A minibinder for a chalcone isomerase domain-containing protein

The binder covered a mostly helical surface of a chalcone isomerase domain-containing protein from Burkholderiales, where hydrophobic side chains lay among charged and polar ones. All structures and binding effects described here were computed, and they may be mistaken.

Target sequence: MKIPSLLQLMLATALLAATGISGAATAFEKTTALAGSTLVMNGSGTRYKAIFKVYDMAMYLPATARTPEAVLALPGPKRLSFVAQRKVTGTDLGLAFMRGLKDNNPPELMRKHIPATSRLIEIFSGKSFVDEGHTFAMEFVPGKGTQFFIQGEAQGQPIDDVEFFQMILRIWLGNDPVDMRLKEGLLGG

Starting binder sequence: DEDDEEELVEEIIELIEEINENEDNNDEKVKKLIKLLTKLAKAGNEEALERVMKAADKLDPDNPKLQIFRFLVELYLDDLEAKKKKKQ

Here is the predicted structure of the unmutated complex.
């Protein structure tokens, strides 16, 4: 009797379709250009807080990397792209990034990069909110640092250096990432 | 000097109280708070940083702007403590 298997398959397909439809999933580009290089999307996923989607995210690298260590060791430019999935205050985004930094970086790195951390917070705290569907991004370029964007507009000067960008990456790729499923997605998985 | 540091402490405390009283406050106060805190922290006065932290602890713990402030003060206090250990 094959009817129970077909019904189970239809139910599973319907649940996946419903979650996909309700998610309004972001269709990130497969490649992007940065600093004369073509970057490929290494992976993507969704950041949840409880049951609520906060943002969709994609990580762009010069070459594919499947572990946090490989991403952190990979030279060259990198981009993190975000699409907000709900309205979020700039202060709440800044606070979330700050907590992610503290939870995933050793204290000596945190102490070394207090000025960079303060600038990151100031960038997002300078915005009242980011609306659903709005974008933000972080672009790292060797020798320049990390440029932040909100709705495609550059936010002040780049924040150096590569070590601080590695700290930023650990928010999502560290040992206590903000969302384990997002970490897996960013790594290709 | 000590007089300048006391003025910074009083200005910071006044500002965090304003932030606490106005839930819809504009983000310019957070920028000013970060600048004042950076200036106070450069003075290296651990007791002054502890005073502004104690003042913040009396205020709404769920206010995200004050949570940012407390995190930054904690980072500066940790930095000063680490520097003391290296001065042996």
């Amino acid at each position: 009797m094959k009817i129970p298997s077909l019904l189970q398959l239809m139910l599973a397909t319907a649940l996946l379709a419903a979650t996909g439809i309700s998610g309004a999933a972001t269709a990130f580009e497969k490649t992007t250009a940065l600093a004369g290089s073509t970057l490929v999307m290494n992976g993507s996923g969704t950041r949840y807080k409880a049951i609520f989607k906060v943002y969709d995210m994609a990580m762009y690298l010069p070459a594919t990397a499947r572990t946090p260590e490989a991403v952190l060791a990979l030279p060259g430019p990198k981009r993190l792209s975000f699409v907000a999935q709900r309205k979020v205050t700039g202060t709440d985004l800044g606070l979330a990034f700050m907590r992610g930094l503290k939870d995933n970086n050793p204290p000596e790195l945190m102490r070394k990069h207090i000025p960079a951390t303060s600038r990151l917070i100031e960038i997002f705290s300078g915005k009242s909110f980011v609306d659903e569907g709005h974008t933000f991004a972080m672009e790292f370029v060797p020798g320049k640092g990390t440029q932040f964007f909100i709705q495609g507009e550059a936010q002040g000067q780049p924040i150096d250096d590569v070590e601080f960008f590695q700290m930023i990456l650990r928010i999502w790729l560290g040992n206590d990432p903000v969302d384990m499923r997002l970490k897996e997605g960013l790594l290709g998985g | 000097d000590e007089d300048d540091e006391e003025e910074l402490v009083e200005e910071i405390i006044e500002l965090i109280e304003e932030i606490n009283e106005n839930e819809d406050n504009n983000d310019e106060k957070v920028k000013k708070l970060i600048k004042l805190l950076t200036k106070l922290a450069k003075a290296g006065n651990e007791e002054a940083l502890e005073r502004v932290m104690k003042a913040a602890d009396k205020l709404d713990p769920d206010n995200p702007k004050l949570q940012i402030f407390r995190f930054l003060v904690e980072l500066y206090l940790d930095d000063l403590e680490a520097k003391k250990k290296k001065k042996q």

The 88-residue binder used two helices. Its fourth helix ran across target Leu95, Met98, Ile114 and Ile121 toward Arg111, while its second lay against target Glu122, Ser125 and Gly126. Each variant was made from, and compared with, the parent sequence, meaning the best design up to that point. All mutations were in the binder.

V30I, I68Y and Y76W together left predicted affinity about the same. Binder Tyr68 touched more of the target than isoleucine had and hydrogen-bonded to the backbone of target Thr91, while positions 30 and 76 kept their partners. The extra contact brought no net benefit, and the parent sequence stayed.

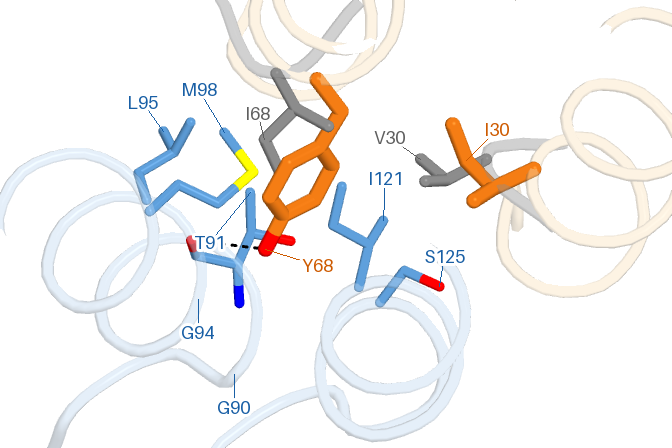
I68Y and V30I near target Thr91, Leu95 and Ser125, with old side chains gray, new ones orange and target residues blue. Dashes in these pictures mark polar contacts in a single prediction; the discussion ignores those that don't recur across predictions.

F71M, L75I and D79L were predicted to destabilize the complex greatly. The binder shifted, position 75 left target Met110 and Ile114 for Met98 and Lys102, and binder Gln67 lost its hydrogen bond to target Arg99. With so much rearranged, no single mutation could be blamed.

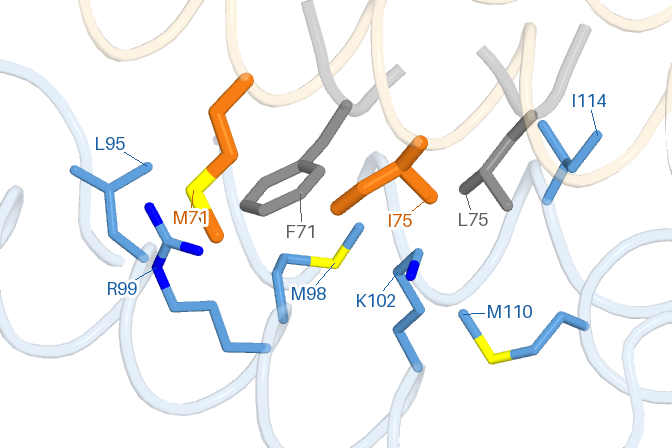
F71M and L75I near target Met98, Arg99, Met110 and Ile114.

Predicted affinity was lower with I68L, F71I and L75M. Binder Leu68 and Met75 reached additional target residues, but Ile71 touched only target Met98, giving up the contact phenylalanine had made with Arg99. That loss may have outweighed the added packing.

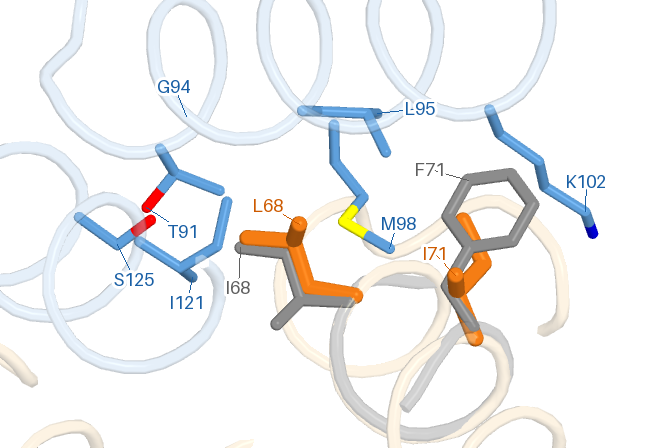
I68L and F71I near target Leu95, Met98 and Ile121.

L72I with D79I gave a far lower predicted affinity. No reliable binding arrangement emerged, so the new contacts could not be read. In the parent sequence, Leu72 had rested on target Met98 and Ile121, and Asp79 against target Arg111.

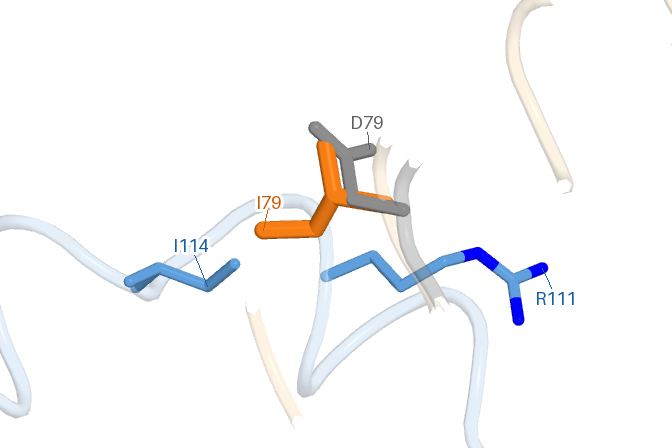
D79I near target Arg111 and Ile114, with the variant laid onto the earlier design's pose.

The pair L72W and D79E was predicted to destabilize the complex severely. Binder Trp72 kept leucine's partners and added target Ser118, but binder Ile68 lost target Ile121, and binder Asp78 lost its salt bridge to target Arg111. The bulkier ring or the longer acid may have displaced its neighbors.

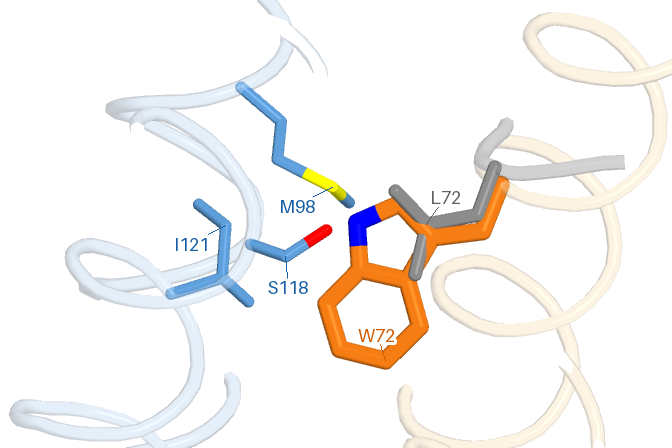
L72W near target Met98, Ser118 and Ile121.

With K31Y and L75N, predicted affinity fell a long way. Binder Tyr31 touched target Gly126 instead of Glu122. Binder Asn75 hydrogen-bonded to target Ser118 but no longer reached Met110, and a polar amide was probably a poor substitute for leucine on this hydrophobic patch.

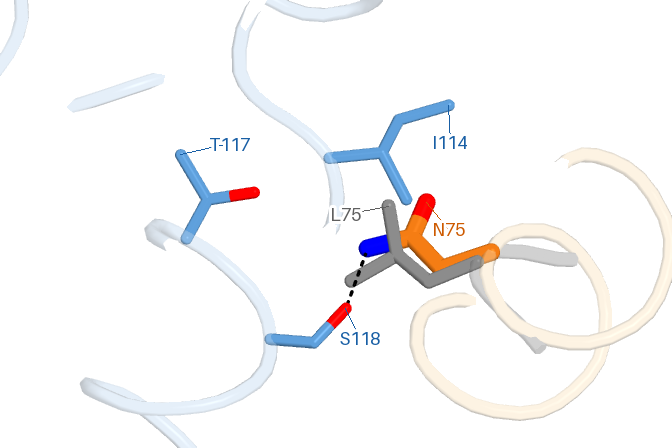
L75N near target Ile114 and Ser118, with the old binder laid onto the new pose.

The combination of V30L, K31V and P64K was predicted to stabilize the complex. Proline 64 of the binder had touched target Thr91, whereas lysine formed a salt bridge with target Asp92 and lay against Leu95. Binder Val31 still touched target Glu122, which gained a salt bridge from binder Lys35, and Leu30 only grazed the target. The new charge pairs were a plausible cause, though no mutation was tested alone. This variant became the parent sequence.

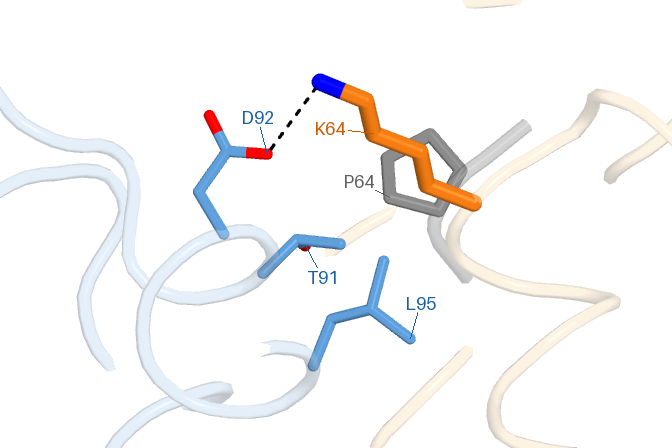
P64K near target Thr91, Asp92 and Leu95.

I34V, I68V and D79F lowered predicted affinity. Binder Val34 moved from target Ile121 to Ser118 and Glu122, while Val68 kept isoleucine's partners. The bridge from binder Lys35 to target Glu122 disappeared, and Phe79 put an uncharged ring beside target Arg111. Either could have contributed.

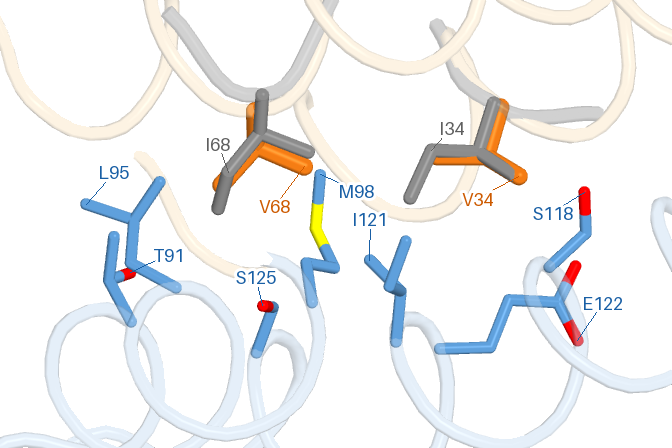
I68V and I34V near target Leu95, Met98, Ile121 and Glu122.

A large drop in predicted affinity followed K35I and D79Y. Binder Ile35 could not form a salt bridge and scarcely reached target Glu122, and Tyr79 left target Arg111 for Ile114. The binder shifted, separating its Lys64 from target Asp92 and bringing its own Asp27 near that like charge.

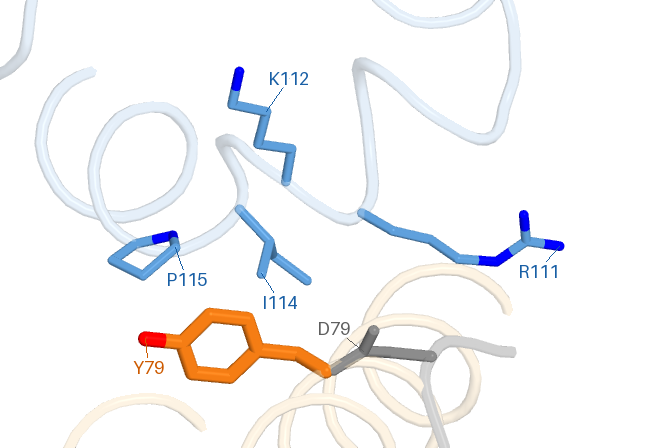
D79Y near target Arg111 and Ile114.

K64L and F71V were predicted to destabilize the complex markedly. Binder Leu64 still touched target Leu95 but could not pair with Asp92, and the smaller Val71 kept target Met98 while losing Lys102 and Met110. The bridge to target Glu122 also went, so both charge pairing and packing probably suffered.

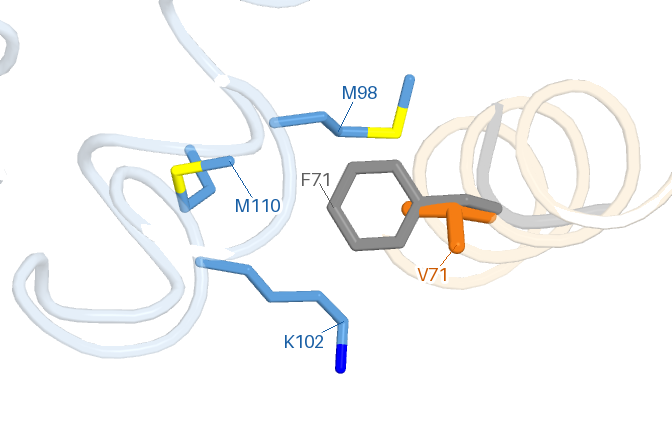
F71V near target Met98, Lys102 and Met110.

I68V with A82N made no appreciable difference to predicted affinity. Binder Val68 lost target Ile121 but kept Leu95 and Met98, and Asn82 touched target Arg111 as alanine had. This suggested that I68V had not driven the earlier decline with I34V and D79F. The parent sequence was retained.

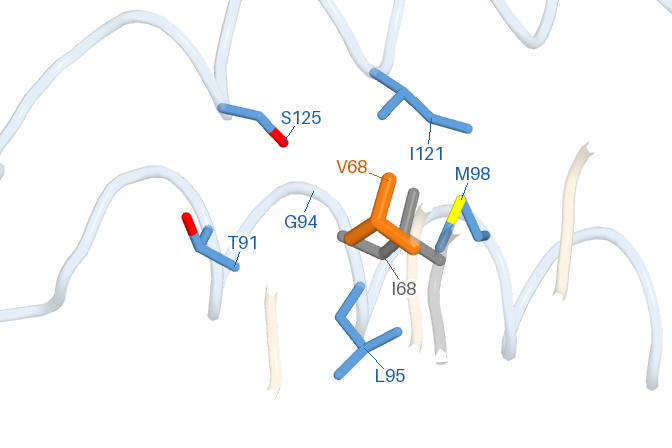
I68V near target Leu95, Met98 and Ile121.

Predicted affinity was much lower for I68Y with D78Q. Binder Tyr68 kept isoleucine's partners, while Gln78 traded the salt bridge with target Arg111 for a hydrogen bond. Since tyrosine had been tolerated before, the lost charge was the likelier cause, although that earlier variant had a different background.

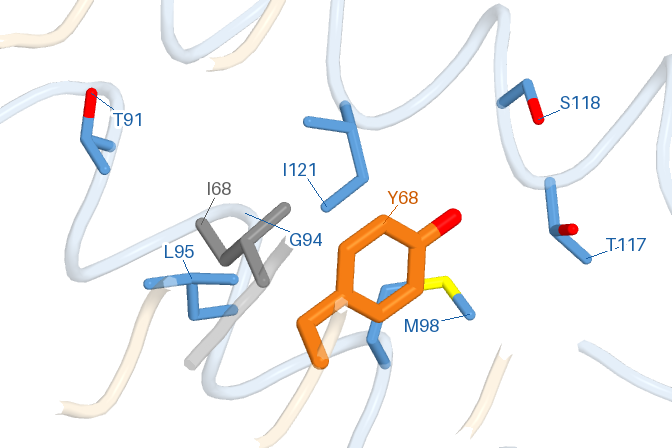
I68Y near target Leu95, Met98 and Ile121.

D27P and F71D raised predicted affinity. Binder Pro27 replaced a hydrogen bond to target Ser128 with packing along Gly126, Lys127 and Ser128. Binder Asp71 gave up target Met110 but stayed against Met98 and formed salt bridges with Arg99 and Lys102, and binder Glu74 also paired with that lysine. An acid plausibly suited these basic neighbors in a way that methionine, isoleucine and valine had not, though proline may have shared the credit. Both mutations joined the parent sequence.

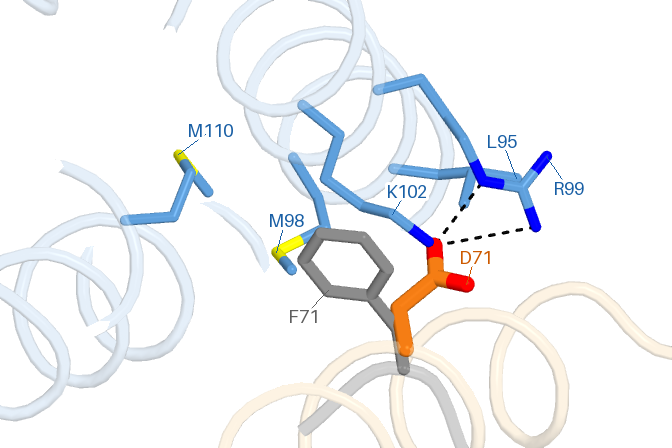
F71D near target Met98, Arg99 and Lys102.

K35R and A82V left predicted affinity essentially unchanged, and neither was carried forward. Binder Arg35 preserved the salt bridge to target Glu122, and Val82 preserved the contact with target Arg111. Either positive side chain seemed to serve at position 35.

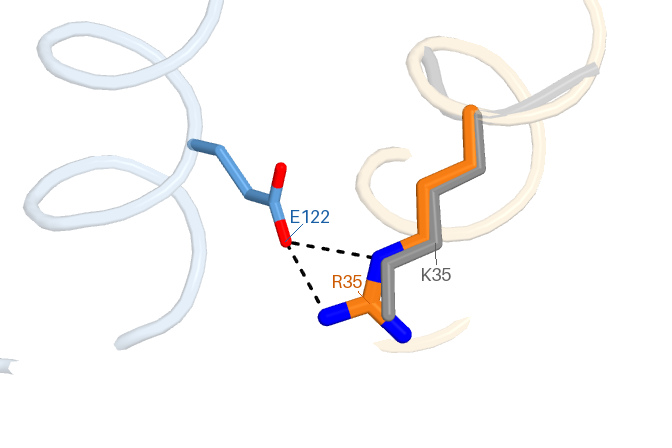
K35R beside target Glu122.

L30M, K35R and Q67Y were predicted to destabilize the complex. Binder Met30 remained at the fringe, Arg35 kept its salt bridge, and Tyr67 touched target Leu95 as glutamine had. The contacts did not explain the decline, although the previous variant made K35R an unlikely cause.

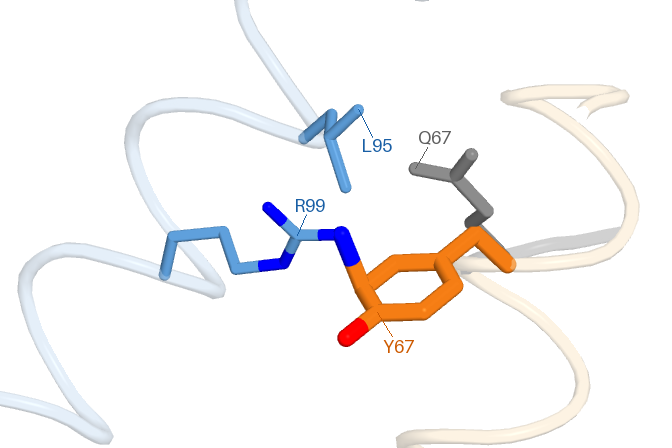
Q67Y near target Leu95 and Arg99.

For N25E, T38L and A82V, predicted affinity held about level. Binder Glu25, in a loop, turned a glancing contact into a salt bridge with target Lys87. Leu38 lost threonine's faint touch on target Ser118, and Val82 stayed against target Arg111. A new charge pair was thus no guarantee of improvement, and the parent sequence stood.

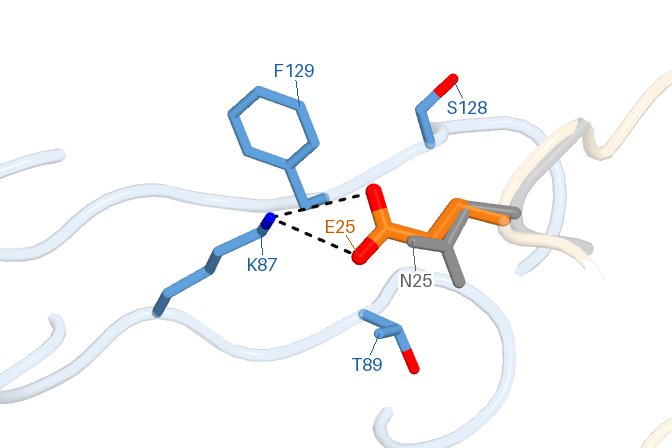
N25E near target Lys87, Thr89 and Ser128.

K64T, L75F and D79H reduced predicted affinity sharply. Binder Thr64 could not bridge to target Asp92, and His79 kept target Arg111 but lost Ile114. Binder Phe75 extended to target Lys102 while binder Asp71 lost its bridge to that lysine, suggesting that the ring crowded the pair.

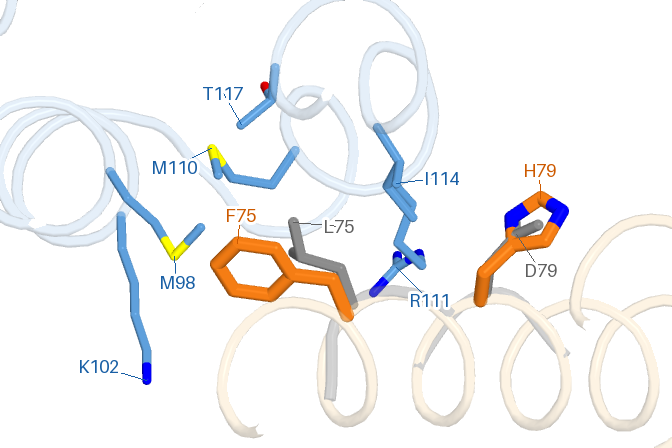
L75F and D79H near target Lys102, Met110, Arg111 and Ile114.

The best design overall carried D27P, V30L, K31V, P64K and F71D. Its predicted affinity was higher than that of the starting binder, and its interface was modelled with confidence.

Final binder sequence: DEDDEEELVEEIIELIEEINENEDNNPEKLVKLIKLLTKLAKAGNEEALERVMKAADKLDPDNKKLQIFRDLVELYLDDLEAKKKKKQ

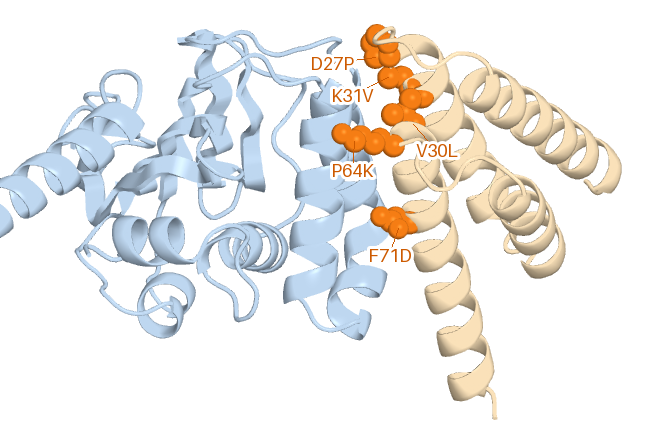
The whole final complex, with the target pale blue, the binder pale orange and side chains that differ from the start as orange spheres.

For this target, the predictions favored modest hydrophobic packing bordered by complementary charges. On the binder, that meant lysine at 64 for target Asp92, lysine or arginine at 35 for target Glu122, acids at 71 and 74 for target Arg99 and Lys102, and aspartates at 78 and 79 beside target Arg111. Leucine was favored at binder position 72 and at 75, where it covered target Met98, Met110 and Ile114. Binder Pro27 fitted against the target loop around Lys127, position 68 accepted more than one hydrophobic side chain against target Leu95, and position 82 was permissive.

The predictions argued against removing the charges at binder positions 35, 64 and 78, or putting a smaller hydrophobic residue in place of phenylalanine at 71. Every variant that replaced binder Leu72, Leu75 or Asp79 also had lower predicted affinity. Because mutations always came in groups, these preferences remained inferences, strongest where several different substitutions agreed.